A glutamate flanked by a tyrosine and an arginine marks the binding site on the target, a DUF1508 domain-containing protein from Kitasatospora. Its loop runs into a helix, a second loop lies nearby, and all three segments carry arginines. The binder is a helical minibinder of 92 residues. All structures and effects on binding described here are computed, not measured, and may be mistaken.

Target sequence: MRGEGLFTERAANGRFQWQLKAMNGRVVAVSASVYDSAGDAERAFAELVALGPALVARITHVRGGPGWTWVVPGARGNPLVKSSRAYERYATCQNAFRRFMALLARMAEAAPLPGGAPGAGR

Starting binder sequence: MELTEGEARLRRILRDEFDVAADAIGLELSVPQQAELNRELRRVFDEEVAPALRAWRAASPGEHHRVVEEALAAADRALERIGEEFSRKYLQ

The two are predicted to dock like this:
Amino acid sequence: MRGEGLFTERAANGRFQWQLKAMNGRVVAVSASVYDSAGDAERAFAELVALGPALVARITHVRGGPGWTWVVPGARGNPLVKSSRAYERYATCQNAFRRFMALLARMAEAAPLPGGAPGAGR
Amino acid sequence: MELTEGEARLRRILRDEFDVAADAIGLELSVPQQAELNRELRRVFDEEVAPALRAWRAASPGEHHRVVEEALAAADRALERIGEEFSRKYLQ
């Protein structure tokens, strides 16, 4: 674990959430759910890394305020991950999601996960 | 040194662009290289915000959308130059 990477944090309700940080310490994405343990949060993130390029985001207005956020829904529509903050412009929010995808790809290459290893082509 | 709501929004628009670019440009840089990048981005951000705010204050409300688009175009050019510079310096 370095300045960039996955960090698990205890949420206000005593359960856990994960944060993905860029190398400069900036949080770029957070889990949209909370988990009973840090290990559960880590496993949920590992599934995102495995899905990688298949992830798609829905970009929505912030409720009650200005700006846009991106959210990746799960198979049942439940949110899996969301942007760490709102962005003033739709296009900037789209770019932020693309940068999150690039960071996931980097992490998949640096620390391949079981069943998700990038053995074919890189 | 208080900004109006519109000026603050313009500053946040530019801040958002620089933050997203910092993540993208720095993706393959080492920790000390990222520190150098962040210092350069902070300096350039300050240099880009001042003329954008001046243009905003000089424009009529109906022209503010154009001021935003022009500020974004200028920021984009500056960010492209920084990205090319760091790529050439450290990634080749």

The binder's first helix supplies most of the starting interface, running from that glutamate, the target's Glu88, to the target's Arg106. Its second helix meets the target's Met23 and Asn24, and its third reaches the target's Arg89. Each candidate is made from the parent sequence, meaning the best design so far, and is compared with it.

The first candidate carries G83A, at a glycine in the binder's third helix that has no lasting contact with the target. Predicted affinity is essentially unchanged, and the parent sequence stays. The alanine finds no partner either, which probably explains the indifference, although the packing of the second helix shifts a little around the target's Met23 and Asn24.

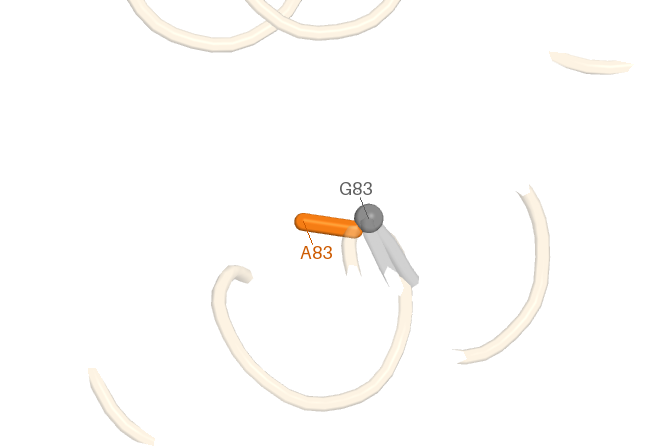
G83A, with no target residue near enough to draw; close-ups show the old side chain in gray, the new one in orange and target residues in blue. Here and below, any dashes link polar atoms that lie close in one sampled model; a bond that most other predictions lack is treated as absent in the text.

In the same helix, L72Q replaces a leucine that rests against the target's Arg89. The result is a predicted loss. No reliable bound arrangement emerges, so the glutamine's contacts are unknown. An arginine has a hydrocarbon stem beneath its charged tip, and a polar amide may cover that stem less well than leucine does.

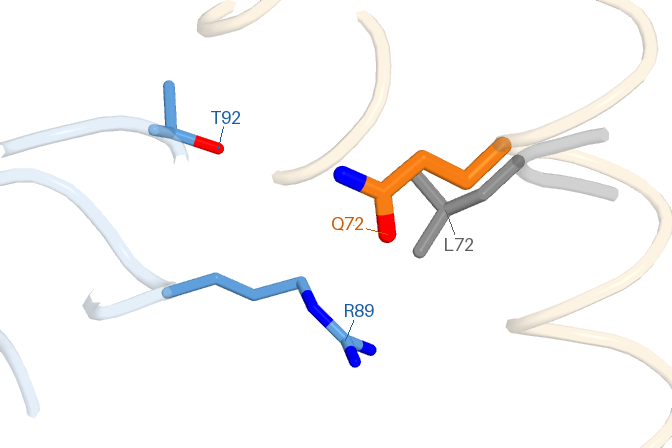
L72Q beside the target's Arg89 and Thr92.

L72F exchanges the same leucine, the neighbor of the target's Arg89, for an aromatic residue. Predicted affinity is much lower, and the binder's placement is again uncertain. Nonpolar character alone seems insufficient here: the broad, rigid ring may need more room than the position offers.

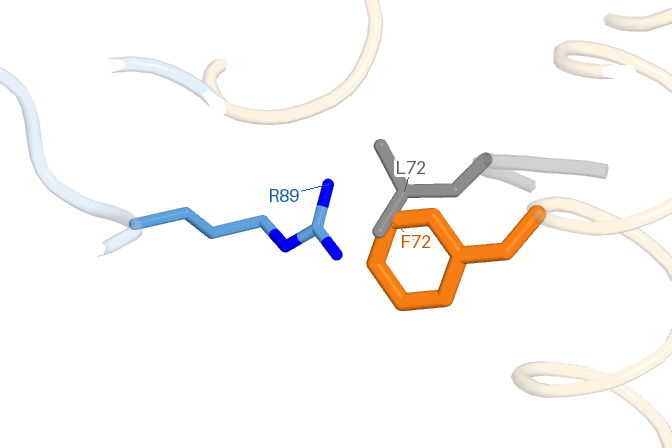
L72F with the target's Arg89.

Two replacements in the first helix, I13K and V20A, come together. The binder's Ile13 lies against the target's Glu88 and Arg89, while its Val20 sits among the target's Tyr87, Asn95 and Ala96. The pair is predicted to diminish binding greatly, and it yields no dependable model of the complex. Lysine could be repelled by Arg89, and alanine could leave a gap, but their effects cannot be separated.

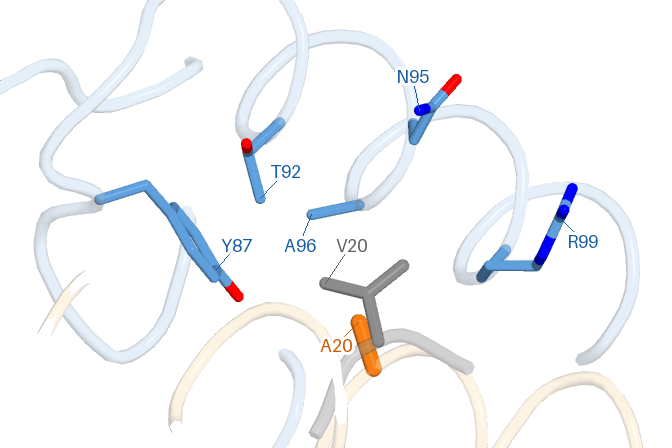
V20A, overlaid on the parent's pose, among the target's Tyr87, Asn95, Ala96 and Arg99.

I13Y alters only the isoleucine that touches the target's Glu88 and Arg89. A large predicted loss follows. The tyrosine cannot be placed with confidence, but a plausible reading is that its ring crowds the target loop and disturbs the charge pairs on either side.

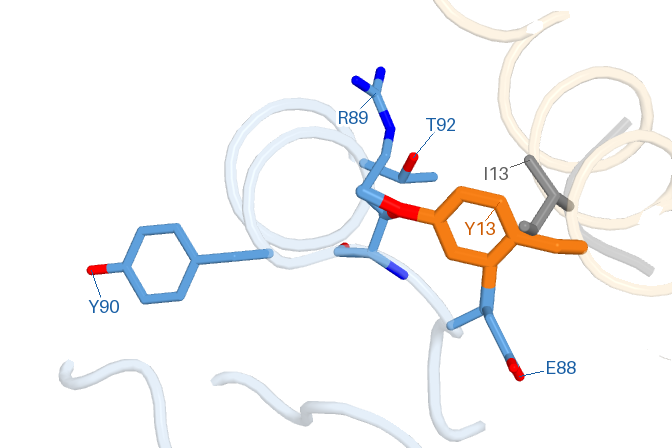
I13Y near the target's Glu88, Arg89, Tyr90 and Thr92.

With L72V, the leucine against the target's Arg89 gives way to a side chain one carbon smaller. Predicted affinity is higher, and this candidate becomes the parent sequence. Valine still touches Arg89. Elsewhere, the binder's Asp23 gains contact with the target's Ala22, while its Val31 leaves the target's Met23 and its Gln34 loses a hydrogen bond to the backbone of the target's Asn24. Taken with glutamine and phenylalanine, valine suggests that position 72 suits a compact nonpolar group, perhaps because it lets the binder settle more comfortably.

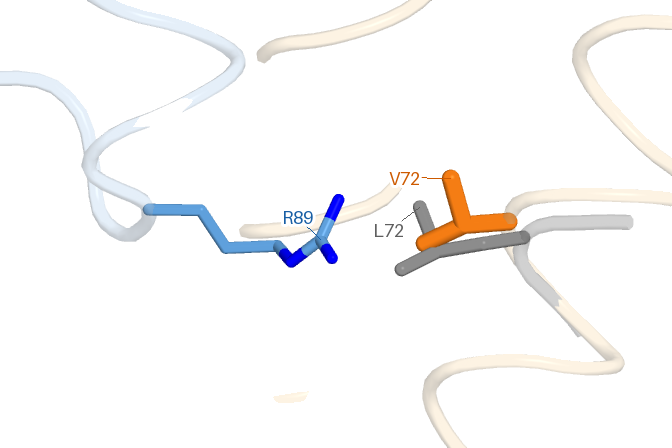
L72V next to the target's Arg89.

The next candidate combines D16Y and G26Y in the first helix. The binder's Asp16 forms a salt bridge with the target's Arg85, leans on Tyr87 and hydrogen-bonds to the backbone of Glu88; the binder's Gly26 only grazes the target's Met23. Predicted affinity is far lower, with no trustworthy bound structure. Removing so well connected an aspartate is a likely cause, although added bulk in place of the glycine may also contribute.

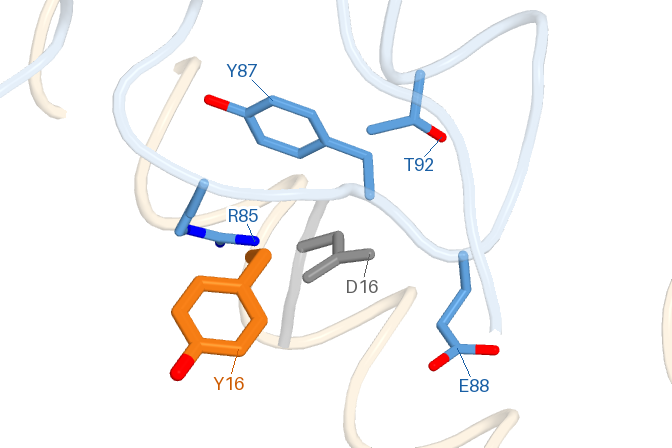
D16Y, superimposed on the parent's pose, with the target's Arg85, Tyr87, Glu88 and Thr92.

R9N replaces a first-helix arginine that forms a salt bridge with the target's Glu88. This is predicted to diminish binding sharply. The asparagine, short and neutral, scarcely reaches the glutamate. The binder's Arg12 also pairs with Glu88, but one arginine apparently cannot do the work of both.

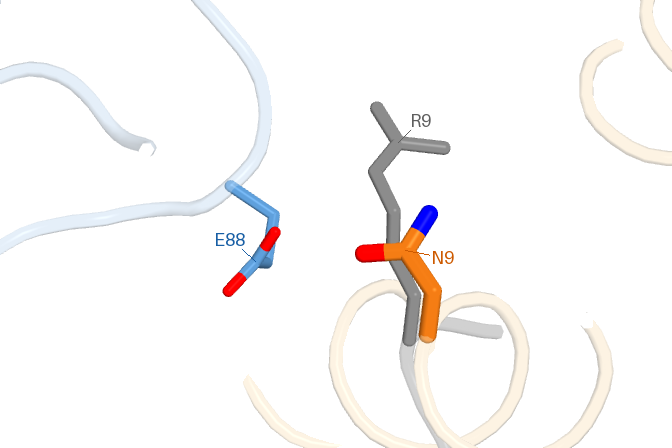
R9N opposite the target's Glu88.

V20D puts a carboxylate in place of the valine, which now nestles among the target's Tyr87, Asn95, Ala96 and Arg99. The predicted loss is large, and the binder has no well-defined position. Although Arg99 offers a positive charge nearby, stripping water from an aspartate in this sheltered spot probably costs more than any pairing returns.

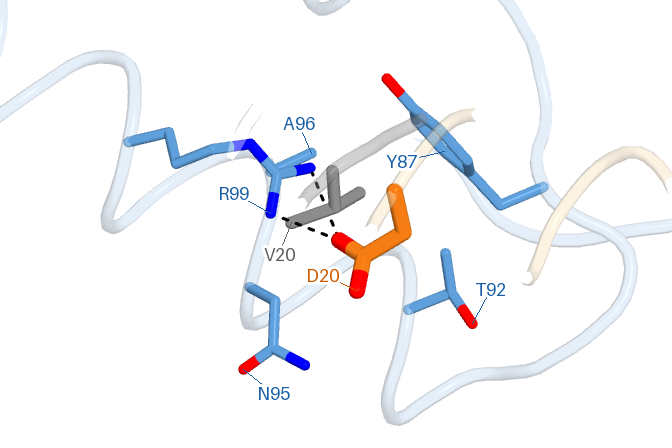
V20D amid the target's Tyr87, Thr92, Asn95, Ala96 and Arg99.

In the second helix, Q34N shortens a glutamine that lies against the target's Met23 and Asn24. It brings a predicted gain and joins L72V in the parent sequence. Asparagine touches the same residues, so the contacts do not explain the difference. A shorter side chain may simply give up less freedom on binding.

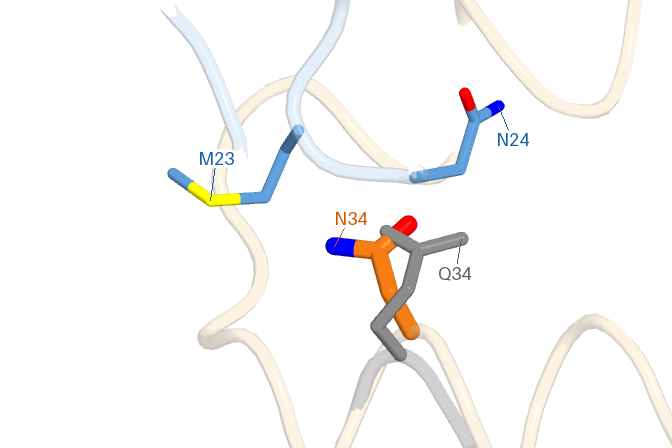
Q34N alongside the target's Met23 and Asn24.

D23N neutralizes a first-helix aspartate that touches the target's Ala22, hydrogen-bonds to its Asn24 and forms a salt bridge with its Arg26. Predicted affinity is lower. Asparagine preserves the contacts with Ala22 and Asn24 but not the salt bridge. Farther away, the binder's Glu17 gains a salt bridge to the target's Arg89, and the backbone of its Leu27 loses a hydrogen bond to the target's Arg106. Since the two side chains have nearly the same shape, the missing charge is the likeliest cause.

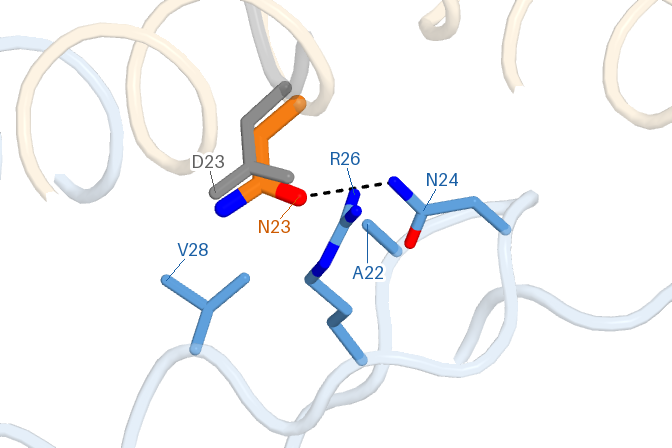
D23N with the target's Ala22, Asn24, Arg26 and Val28.

Another candidate pairs A8R with V20D. The binder's Ala8, in the first helix, has no persistent target partner, whereas Val20 contacts the target's Tyr87, Asn95, Ala96 and Arg99. Together the replacements give a large predicted loss and no credible docked arrangement. V20D does as much alone and could account for the result, leaving the effect of A8R unknown.

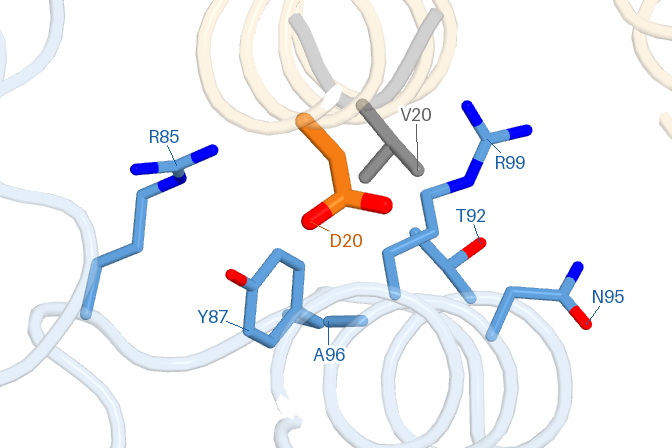
V20D in the paired candidate, near the target's Arg85, Tyr87, Asn95, Ala96 and Arg99.

E17K reverses the charge of a first-helix glutamate that hydrogen-bonds to the target's Thr92. The replacement is predicted to diminish binding severely, and the new contacts cannot be assigned. Lysine cannot accept a hydrogen bond as glutamate does, and its charge would probably be unwelcome beside the target's Arg89.

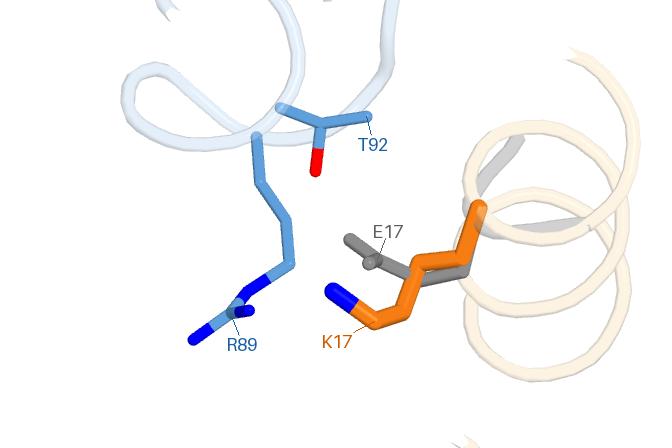
E17K, laid over the parent's pose, beside the target's Arg89 and Thr92.

D23H returns to the aspartate that engages the target's Ala22, Asn24 and Arg26. The outcome is a predicted loss. Histidine rests against the target's Ala22, Arg99 and Leu103, but makes neither the hydrogen bond nor the salt bridge. Both replacements tried here forfeit the pairing with Arg26, which suggests that extra packing is a poor substitute for negative charge.

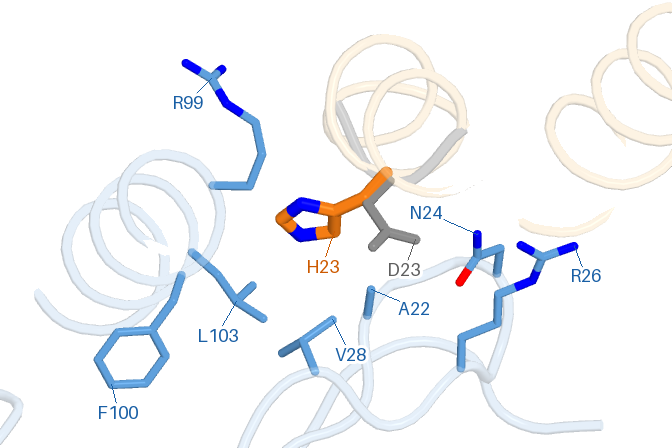
D23H among the target's Ala22, Asn24, Arg26, Arg99 and Leu103.

One helical turn earlier, D19N changes an aspartate that lies against the target's Arg26 and forms salt bridges with both Arg26 and Arg85. Predicted affinity is much lower. Asparagine still touches Arg26 and hydrogen-bonds to it, but both salt bridges disappear. A position between arginines from two different target loops appears to need a full negative charge.

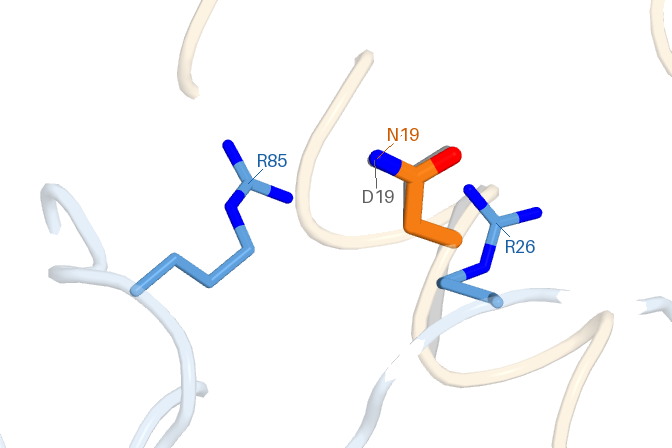
D19N with the target's Arg26 and Arg85.

L27A and E28D shorten adjacent side chains where the first helix runs into a loop. The binder's Leu27 contacts the target's Ala102, Leu103 and Arg106, and its backbone hydrogen-bonds to Arg106, which the binder's Glu28 only brushes. The predicted gain is large, and both replacements are kept. Ala27 gives up the packing but retains the backbone bond, and Asp28 forms a salt bridge with Arg106. In addition, the backbone of the binder's Ala22 hydrogen-bonds to the target's Asn24, and the binder's Asp23 meets the target's Arg99. The smaller residue may let the helix end approach while the aspartate secures the arginine, though neither replacement can be credited alone.

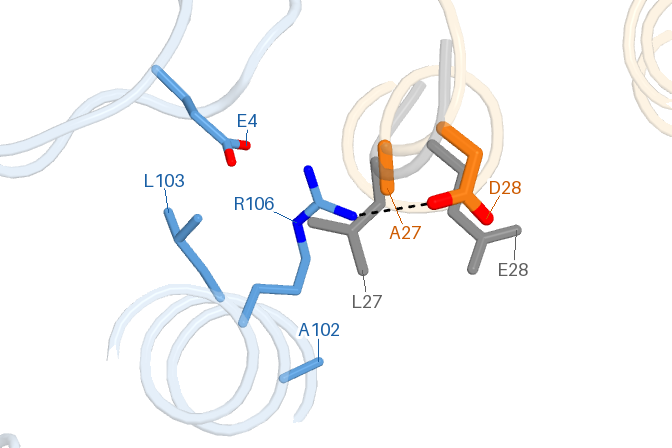
L27A and E28D near the target's Glu4, Ala102, Leu103 and Arg106.

The best design of the series carries L27A, E28D, Q34N and L72V. Its predicted affinity is far higher than that of the starting binder, and its interface is modelled with confidence.

Final binder sequence: MELTEGEARLRRILRDEFDVAADAIGADLSVPQNAELNRELRRVFDEEVAPALRAWRAASPGEHHRVVEEAVAAADRALERIGEEFSRKYLQ

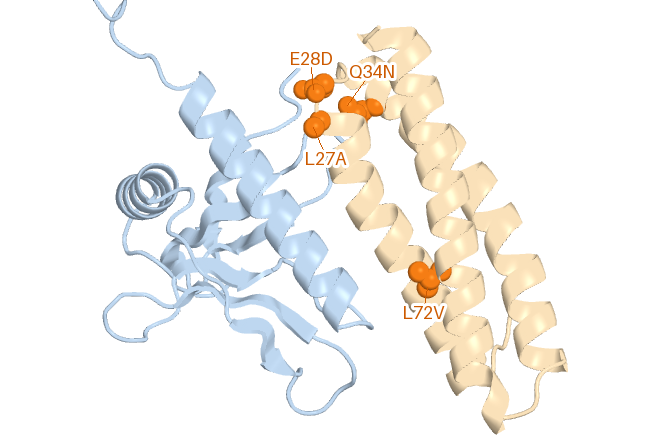
The whole final complex, with the target in pale blue, the binder in pale orange and the side chains that differ from the start as orange spheres.

The predictions favor a binder that answers this target's arginines with carboxylates. On the binder, Asp16 and Asp19 pair with the target's Arg85, Asp23 with its Arg26, Asp28 with its Arg106 and Glu69 with its Arg89, while Glu17 hydrogen-bonds to its Thr92. The target's Glu88 calls for the opposite charge, supplied by the binder's long Arg9 and Arg12. The clearest evidence for charge pairing comes from binder positions 9, 19 and 23, where a neutral amide alone lowers predicted affinity.

Around these charge pairs, the predictions favor side chains of modest size on the binder: nonpolar Ile13, Val20 and Val72, a short amide at position 34, and alanine at 27 in company with aspartate at 28. They argue against aromatic bulk at 13 or 72, a polar amide at 72, a carboxylate at 20 and a positive charge at 17.